# Minibinder design against nitrous oxide reductase from Mesonia

A methionine, set in a loop between a proline and a glycine, is the landmark of this site on nitrous oxide reductase from Mesonia. Another loop and an acidic helix share the same surface.

Target sequence, possibly a single domain: MKKLVAIFSFITLVSCSKEKQPIAYGEDSCDFCKMTIVDQIHGAEIVTDKGKVYKFDALECLIDFKHEMSKEKPEQFFTNHYLVPSELISAQTAVYLISENIPSPMGEFITAFPNREQAQKVQQEKGGAIYTWDEILDQQQN

Starting minibinder, 71 residues: DDDIVYYVEYYYYEFKYYAKYFDPGRKALKRLIYFYDQYKAGKLTAEQLRRRIEALRRTFRRKLRRRLRRQ

The two are predicted to dock like this:
């Protein structure tokens, strides 16, 4: 009985307060531009250290909102991606294609992929340039 | 809507002025044109266009203030 109590106490402290939430497309509003989020491959999300969730219709809106945050600490960043509409993946480990041949809601044409190989396959058909998360942040700082 | 057209025109010339000297101005101008083309194509309402332009203006003004910050 003592061993079971210790195991359960350890598990419950980690998982309850900092989880991503699904985007309700057609219902949720972007927390930066205030538009309804409808595009299932370009949305984005911040989860704060307090578990507050902010949702965005484009990655550039997430980046702009992050710069305006003063009281809250962003901890986790998520993005929709090209391969599986509505799925959120880590924005920090995703690979990004900027291509005007993939329209986006806020006009930066930034599309996320789970890895470089998948971005390169789409780049062959759509053109554009491939970036890391850090390169996207740097490009949006100018 | 005549009001929205004047609103777009105001920011077009503001961003065009900065586009000569300041990369965020060039990007803002390009994005403004993209949004206006969406509006003309019937893909955005006037209210949706206005909200996108307001977001664009917020981003532009933040970057301009950063550029002008004294060291």
């Amino acid at each position: 009985m003592k061993k079971l109590v210790a195991i359960f106490s350890f598990i419950t402290l980690v998982s309850c307060s900092k989880e991503k939430q699904p985007i309700a497309y057609g219902e949720d509003s972007c927390d930066f531009c205030k538009m309804t989020i409808v595009d299932q491959i370009h949305g984005a999300e911040i989860v704060t250290d307090k578990g507050k969730v902010y949702k965005f219709d484009a990655l550039e809106c997430l980046i702009d909102f992050k710069h305006e945050m003063s009281k809250e600490k962003p901890e986790q960043f998520f993005t929709n991606h090209y391969l599986v509409p509505s799925e959120l993946i880590s924005a920090q480990t995703a690979v990004y294609l900027i291509s005007e041949n993939i329209p986006s809601p806020m006009g930066e044409f930034i599309t996320a992929f789970p890895n470089r190989e998948q971005a390169q396959k789409v780049q062959q058909e759509k053109g554009g340039a491939i970036y890391t998360w850090d390169e996207i942040l740097d490009q949006q700082q100018n | 809507d005549d009001d929205i057209v004047y609103y777009v025109e105001y920011y077009y010339y503001e961003f065009k002025y900065y586009a000569k000297y300041f990369d965020p101005g060039r990007k803002a101008l390009k994005r403004l044109i993209y949004f206006y083309d969406q509006y003309k194509a019937g893909k955005l309402t006037a209210e949706q266009l206005r909200r996108r332009i307001e977001a664009l203006r917020r981003t532009f003004r933040r970057k301009l203030r950063r550029r002008l910050r004294r060291q």

All structures and outcomes here are computed, not measured, and each change in binding reflects how a structure prediction rates the variant's interface.

The binder starts with helix 2 against the loop carrying target Met106, and helix 3 across target Phe32, Met35 and Asp64. Each step makes replacements in the binder's best design so far, called the reference, and is compared with it.

## 1. Tyr34→Arg, Arg62→Tyr

The Tyr34→Arg, Arg62→Tyr variant, modelled with the target, is seemingly a much weaker binder. In the reference, Tyr34 on helix 2 rests against target Gly107 and Phe109, while Arg62 on helix 3 forms a salt bridge with target Asp64 and touches His67. The variant has no reliable placement, and either loss could be responsible.

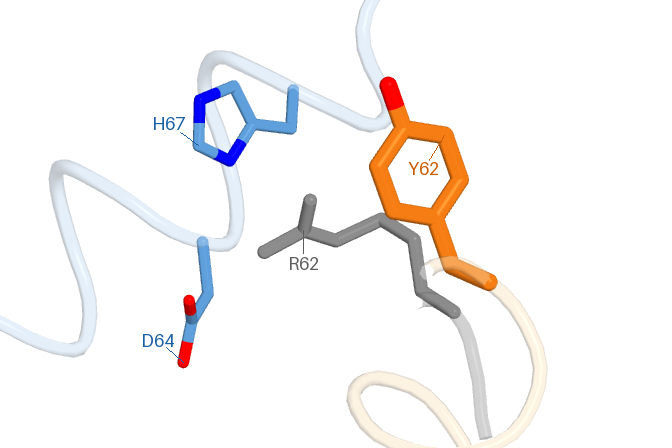
Arg62→Tyr beside target Asp64 and His67, with the old side chain gray, the new one orange and target residues blue. These views use one predicted model apiece and draw its polar contacts as dashes; the text goes by what most predictions agree on, which may be fewer bonds.

## 2. Lys16→Tyr, Gln48→Glu, Thr59→Arg

The predicted consequence of Lys16→Tyr, Gln48→Glu and Thr59→Arg for complex formation is a loss. Position 16 makes no lasting contact, and Glu48 meets target Met35 as the glutamine does. Arg59 trades threonine's hydrogen bond to target Asp64 for salt bridges with Asp64 and Glu108, and also bonds to Gln140. Binder Arg31 shifts its hydrogen bond from the target's Met106 backbone to Gly107. The added contacts bring no net benefit.

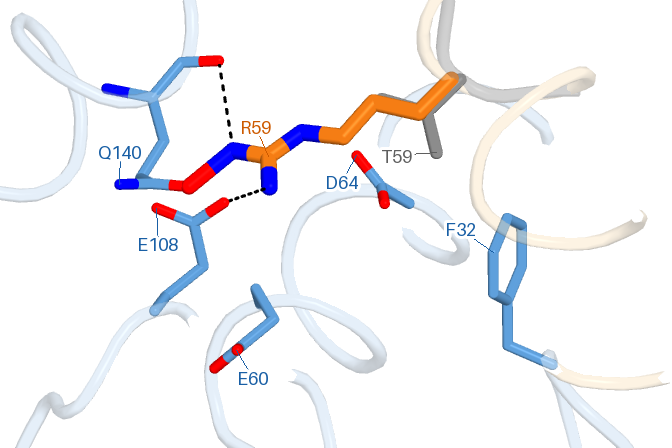
Thr59→Arg among target Phe32, Glu60, Asp64, Glu108 and Gln140.

## 3. Arg58→Lys, Arg62→Leu

Introduce Arg58→Lys and Arg62→Leu on helix 3, and predicted binding declines. Lys58 keeps the salt bridge to target Glu68 and the packing against Phe32, but lacks arginine's hydrogen bond to the Phe32 backbone. Leu62 leaves target Asp64 and His67 to lean on Glu68. Binder Arg52 and Ala55 also lose packing, which suggests the helix sits less snugly.

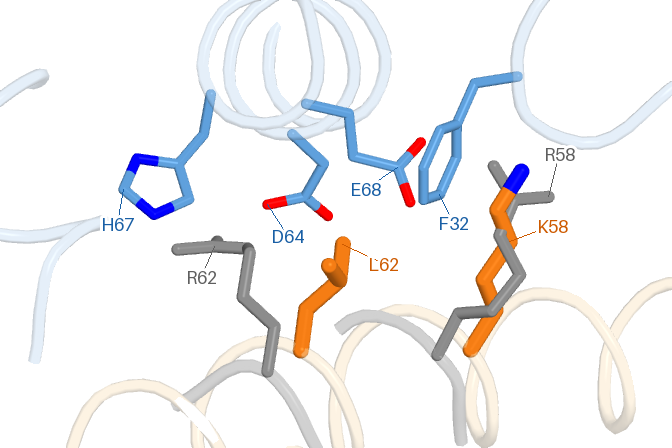
Arg58→Lys and Arg62→Leu with target Phe32, Asp64, His67 and Glu68.

## 4. Arg52→Met, Thr59→Ile

With Arg52→Met and Thr59→Ile in place, the binder is expected to fall far short of the reference. Arg52 donates a hydrogen bond to the backbone of target Pro105 and lies against Met106; Thr59 bonds to target Asp64. Neither hydrophobic substitute can supply those bonds, and no dependable complex emerges.

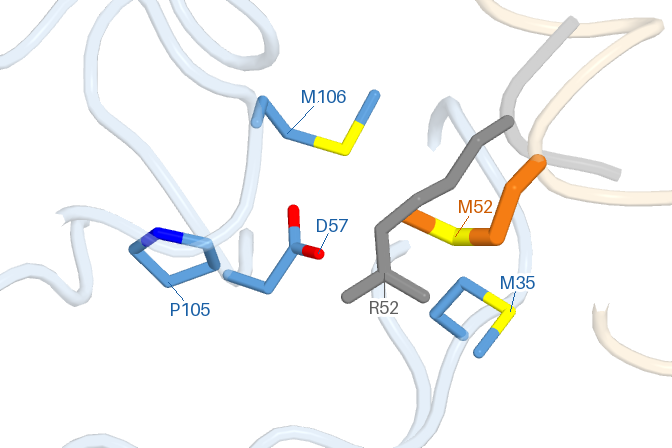
Arg52→Met near target Met35, Pro105 and Met106.

## 5. Thr59→Lys

Thr59→Lys worsens predicted affinity, and the binder's position becomes uncertain. A positive charge looks suited to target Asp64, but lysine gives up the short hydroxyl side chain that bonds there. Its length may be hard to accommodate.

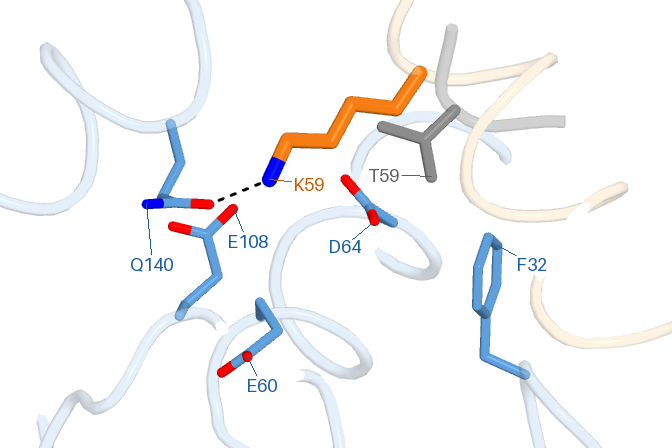
Thr59→Lys near target Phe32, Glu60 and Asp64.

## 6. Phe35→Met, Arg52→Phe

The computed effect of Phe35→Met with Arg52→Phe on affinity is strongly detrimental. Both original residues touch target Met106, one from helix 2 and one from helix 3, and a phenyl ring cannot reproduce arginine's bond to target Pro105. Without a credible bound structure, their shares of the loss are unknown.

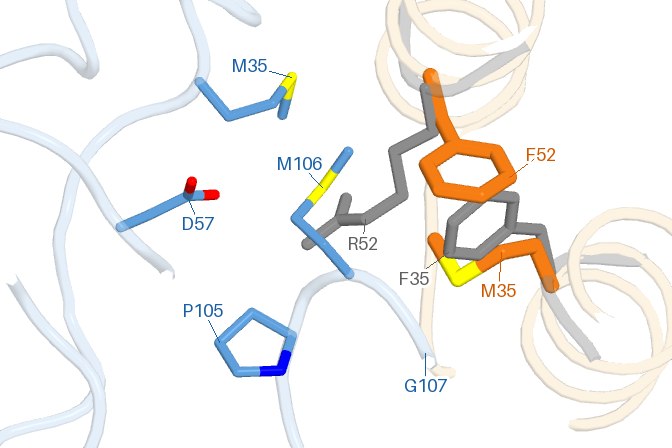
Arg52→Phe and Phe35→Met, overlaid on the earlier design's pose, near target Pro105 and Met106.

## 7. Phe35→Trp, Arg51→Tyr, Lys63→Thr

Modelled with the target, the Phe35→Trp, Arg51→Tyr, Lys63→Thr variant appears far weaker and finds no settled position. The ring facing target Met106 grows, and helix 3 loses the side chains that hydrogen-bond to the backbones of target Lys34 (from Arg51) and Gln140 (from Lys63). No one replacement can be singled out.

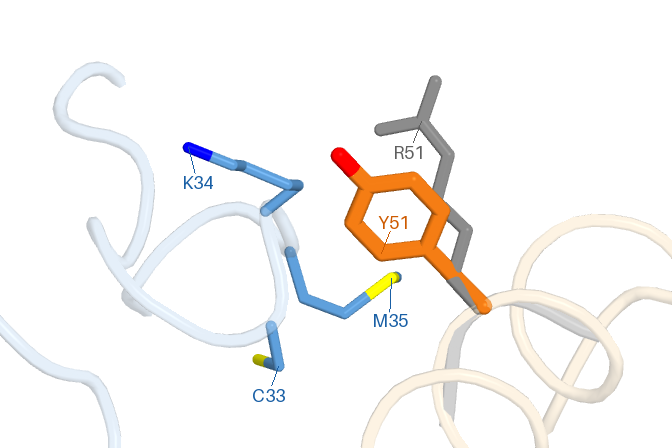
Arg51→Tyr, overlaid on the earlier design's pose, beside target Cys33, Lys34 and Met35.

## 8. Arg62→Glu

For Arg62→Glu, the modelled consequence is a loss of binding, with no trustworthy arrangement of the partners. An acid now stands where arginine pairs with target Asp64, so repulsion probably replaces attraction. The earlier tyrosine and leucine variants also lack this positive charge.

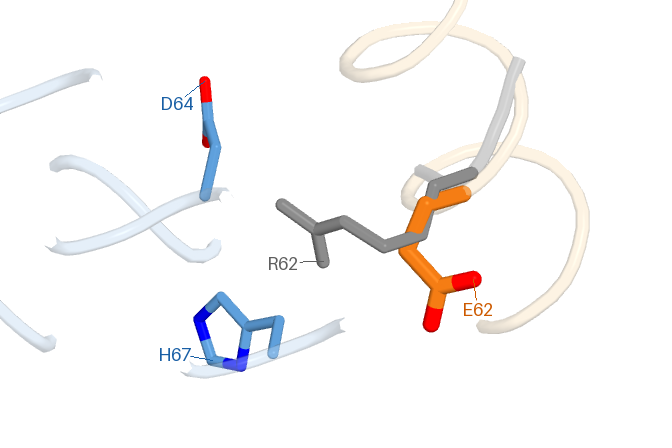
Arg62→Glu beside target Asp64 and His67.

## 9. Phe35→Leu, Gln48→Ile, Thr59→His

Introduce Phe35→Leu, Gln48→Ile and Thr59→His, and the result is a steep predicted decline in binding. The original residues meet target Met106, Met35 and Asp64 respectively; the variant's contacts cannot be read reliably. Histidine may be too bulky at 59, although the other replacements could contribute.

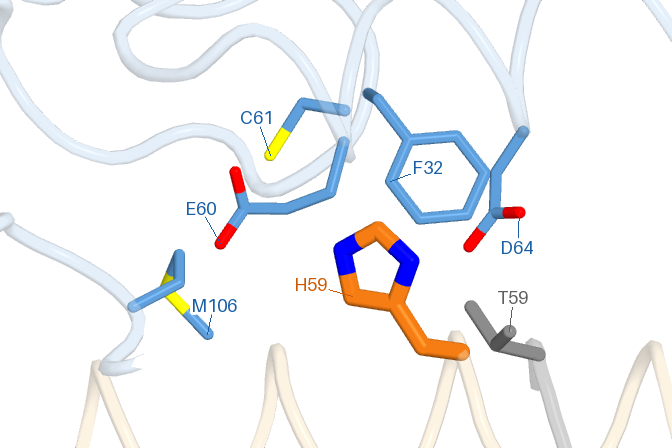
Thr59→His among target Phe32, Glu60, Cys61, Asp64 and Met106.

## 10. Arg52→Asn

With only Arg52→Asn in place, the binder is predicted to underperform the reference by a wide margin, and no convincing complex forms. Asparagine can donate hydrogen bonds, but is uncharged and probably too short to reach target Pro105 while lying along Met106. Together with the methionine and phenylalanine variants, this suggests a need for both reach and a polar tip.

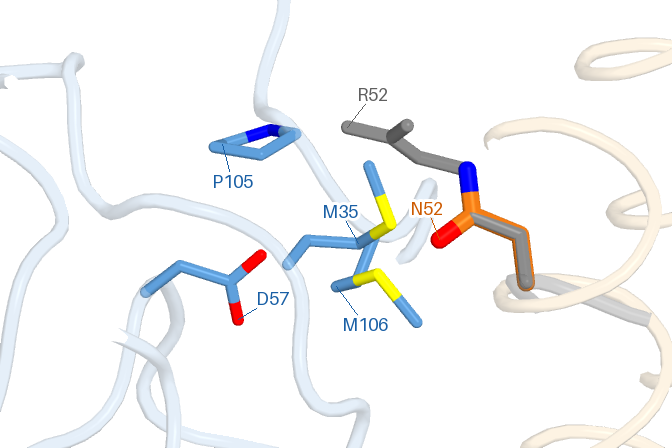
Arg52→Asn, overlaid on the earlier design's pose, near target Met35, Pro105 and Met106.

## 11. Thr59→Glu

Thr59→Glu sharply worsens expected affinity and leaves the binding geometry unresolved. It puts a longer, negative side chain where threonine bonds to target Asp64, so size and charge likely both count against it.

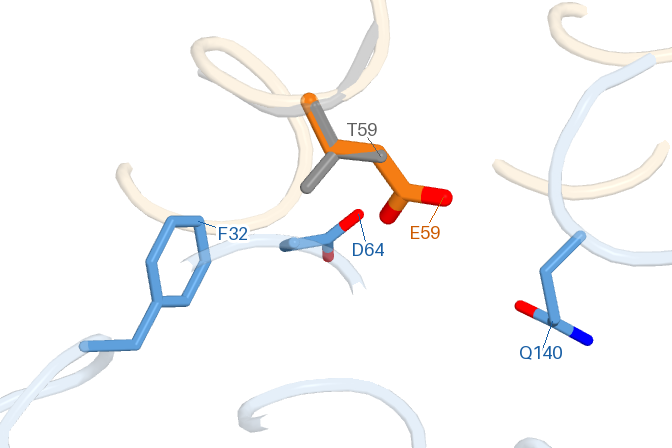
Thr59→Glu, overlaid on the earlier design's pose, near target Phe32, Asp64 and Gln140.

## 12. Thr59→Ser

The predicted effect of Thr59→Ser on affinity is beneficial. Serine keeps the hydrogen bond to target Asp64 while shedding threonine's methyl group and its packing against that residue. Every larger side chain tried here appears in a poorer variant, so the position seems to suit a small hydroxyl in tight quarters. Ser59 joins the reference.

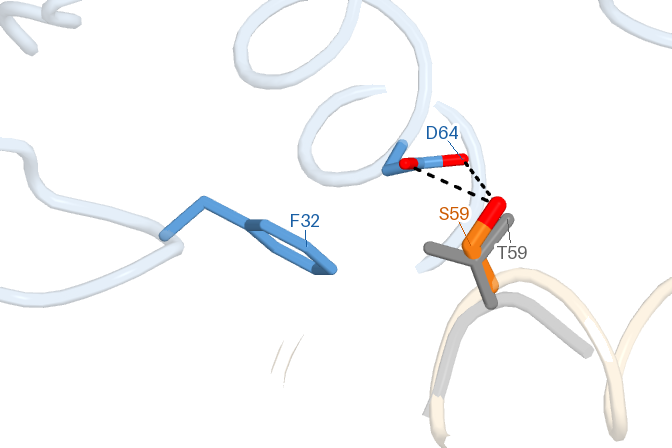
Thr59→Ser beside target Phe32 and Asp64.

## 13. Phe15→Tyr, Pro24→Ala

The Phe15→Tyr, Pro24→Ala variant is seemingly a stronger binder in the modelled complex. Position 15 on helix 1 has no persistent target contact either way. On helix 2, proline's packing against target Asn142 gives way to a backbone-to-backbone hydrogen bond, plausibly because alanine has the amide hydrogen proline lacks. Neither replacement is tested alone, and both carry forward.

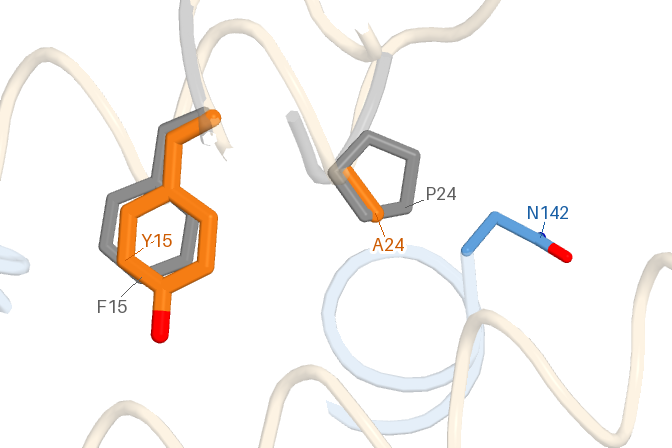
Pro24→Ala and Phe15→Tyr, shown with target Asn142.

## 14. Asp2→Glu, Lys20→Gln

Asp2→Glu and Lys20→Gln make no appreciable difference to predicted complex formation. Both lie on helix 1 and have no sustained contact with the target before or after. The reference stands.

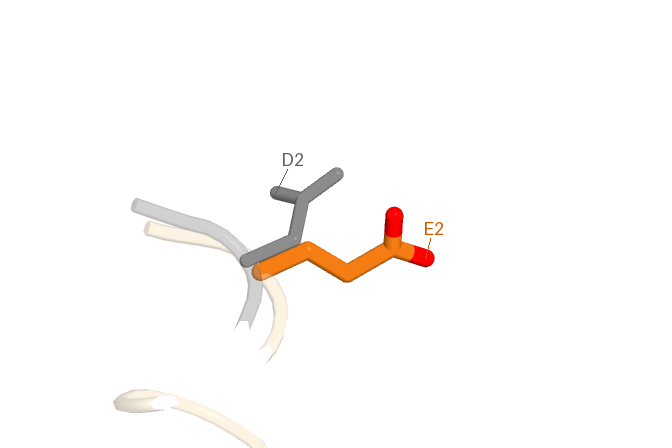
Asp2→Glu, with no target residue near enough to draw.

## 15. Asp3→Ala

Introduce Asp3→Ala and computed binding hardly shifts. Neither side chain engages the target from this end of helix 1, so the lost charge seems unimportant. The replacement is not kept.

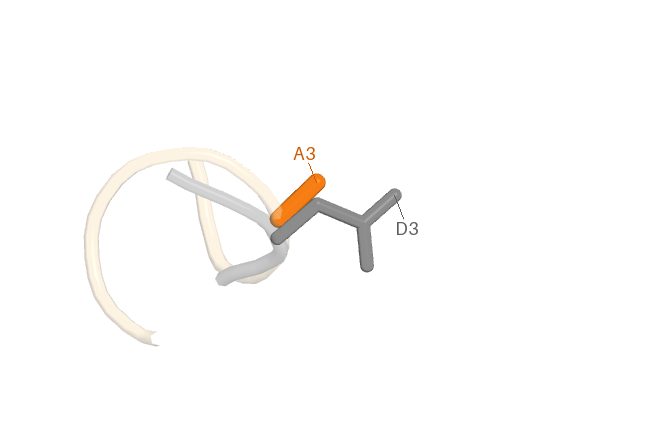
Asp3→Ala, with no target residue in drawing range.

## 16. Asp2→Glu

With Asp2→Glu alone, the binder is expected to roughly match the reference. The acid lengthens but still makes no regular target contact, and the reference keeps its aspartate.

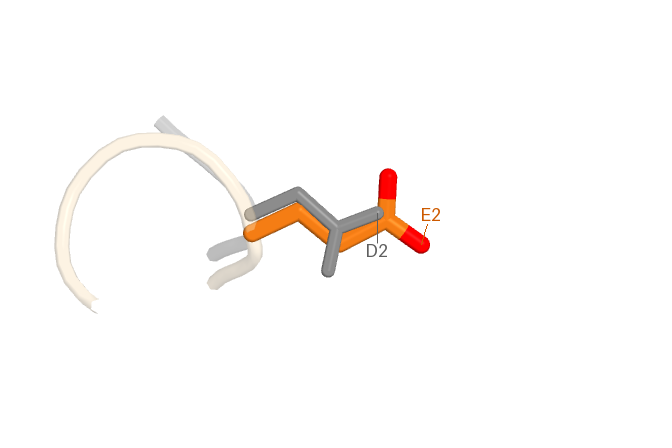
Asp2→Glu, with no target residue close enough to show.

## 17. Asp2→Glu, Asp23→Glu, Arg67→Ala

Asp2→Glu, Asp23→Glu and Arg67→Ala together improve predicted affinity. On helix 2, the longer Glu23 settles against target Asn142, which aspartate only grazes. Binder Lys27 gains hydrogen bonds to the backbones of target Gln139 and Asn142, while Ala24 loses its backbone bond. Positions 2 and 67 have no stable contacts.

Since Asp2→Glu alone is neutral, the gain probably comes from the other replacements, perhaps through a better fit to the target's C-terminus. All three enter the reference.

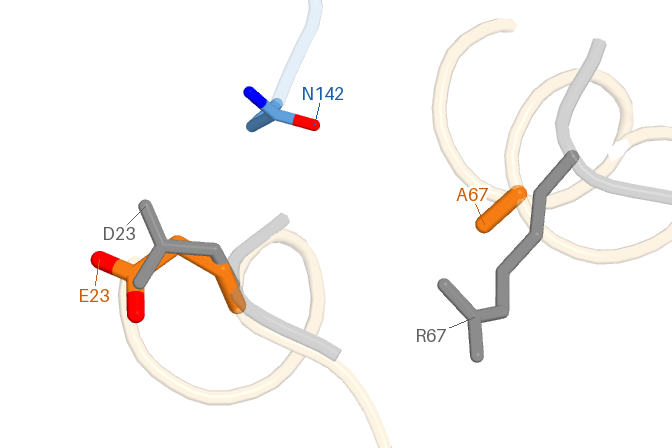
Asp23→Glu and Arg67→Ala, shown with target Asn142.

## 18. Lys30→Arg, Tyr34→Phe, Phe35→Met

The modelled effect of Lys30→Arg, Tyr34→Phe and Phe35→Met on affinity is detrimental. Arg30 loses lysine's salt bridge to target Glu100 and merely brushes Glu108. Phe34 still covers target Gly107 and Phe109, but lacks the hydroxyl that by now bonds to the Ser104 backbone. Met35 retains contact with target Met106. The missing polar bonds may explain the decline, despite new contacts from binder Arg31, Arg52 and Arg70.

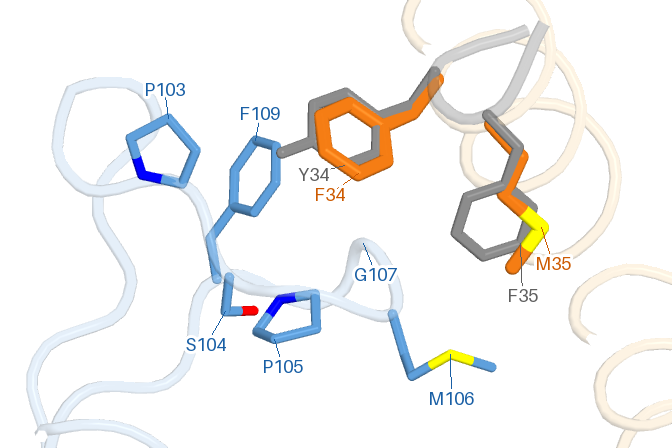
Tyr34→Phe and Phe35→Met beside the target segment from Pro103 to Phe109.

## 19. Arg52→Asn, Arg62→Ile

The Arg52→Asn, Arg62→Ile variant models as a far weaker binder with no well-defined placement. It removes the arginines that bond to target Pro105 and Asp64. Given step 10, Arg52→Asn could account for the drop by itself.

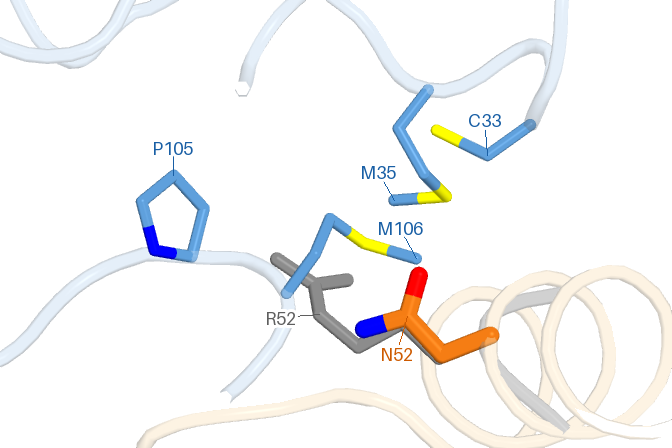
Arg52→Asn, overlaid on the earlier design's pose, near target Cys33, Met35, Pro105 and Met106.

## The best design and what the target favors

The reference from step 17 is the best overall, with a confidently modelled interface and predicted binding far above the start. It carries Asp2→Glu, Phe15→Tyr, Asp23→Glu, Pro24→Ala, Thr59→Ser and Arg67→Ala.

Final sequence: DEDIVYYVEYYYYEYKYYAKYFEAGRKALKRLIYFYDQYKAGKLTAEQLRRRIEALRRSFRRKLRRALRRQ

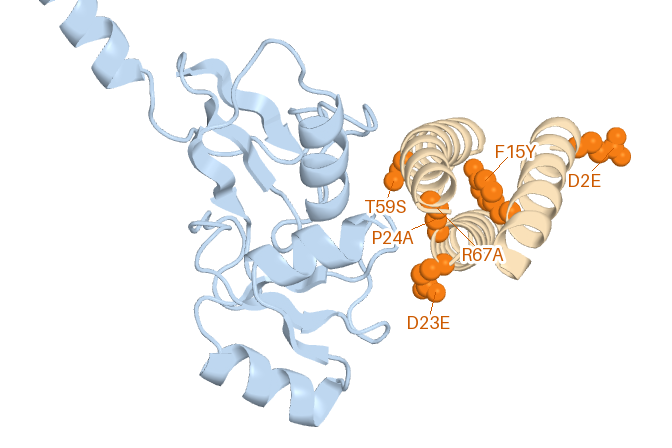
The final complex, with the target pale blue, the binder pale orange and side chains that differ from the start as orange spheres.

On helix 3, the predictions favor a long, basic Arg52 against target Pro105 and Met106, and a small Ser59 and positive Arg62 at target Asp64. Single replacements support these choices. Arg51 and Arg58, which bond to the target backbone at Lys34 and Phe32, also look worth keeping, though they are only changed in combination.

On helix 2, with similarly indirect evidence, they favor aromatic Tyr34 and Phe35 over the target's Met106 loop, and basic Lys27, Lys30 and Arg31 facing target Glu100 and Glu108. Glu23 and Lys27 meet the target's C-terminus, while the tested positions at the start of helix 1 matter little.

The predictions argue against bulk or either charge at binder position 59, an acid at 62, and short or hydrophobic substitutes for Arg52.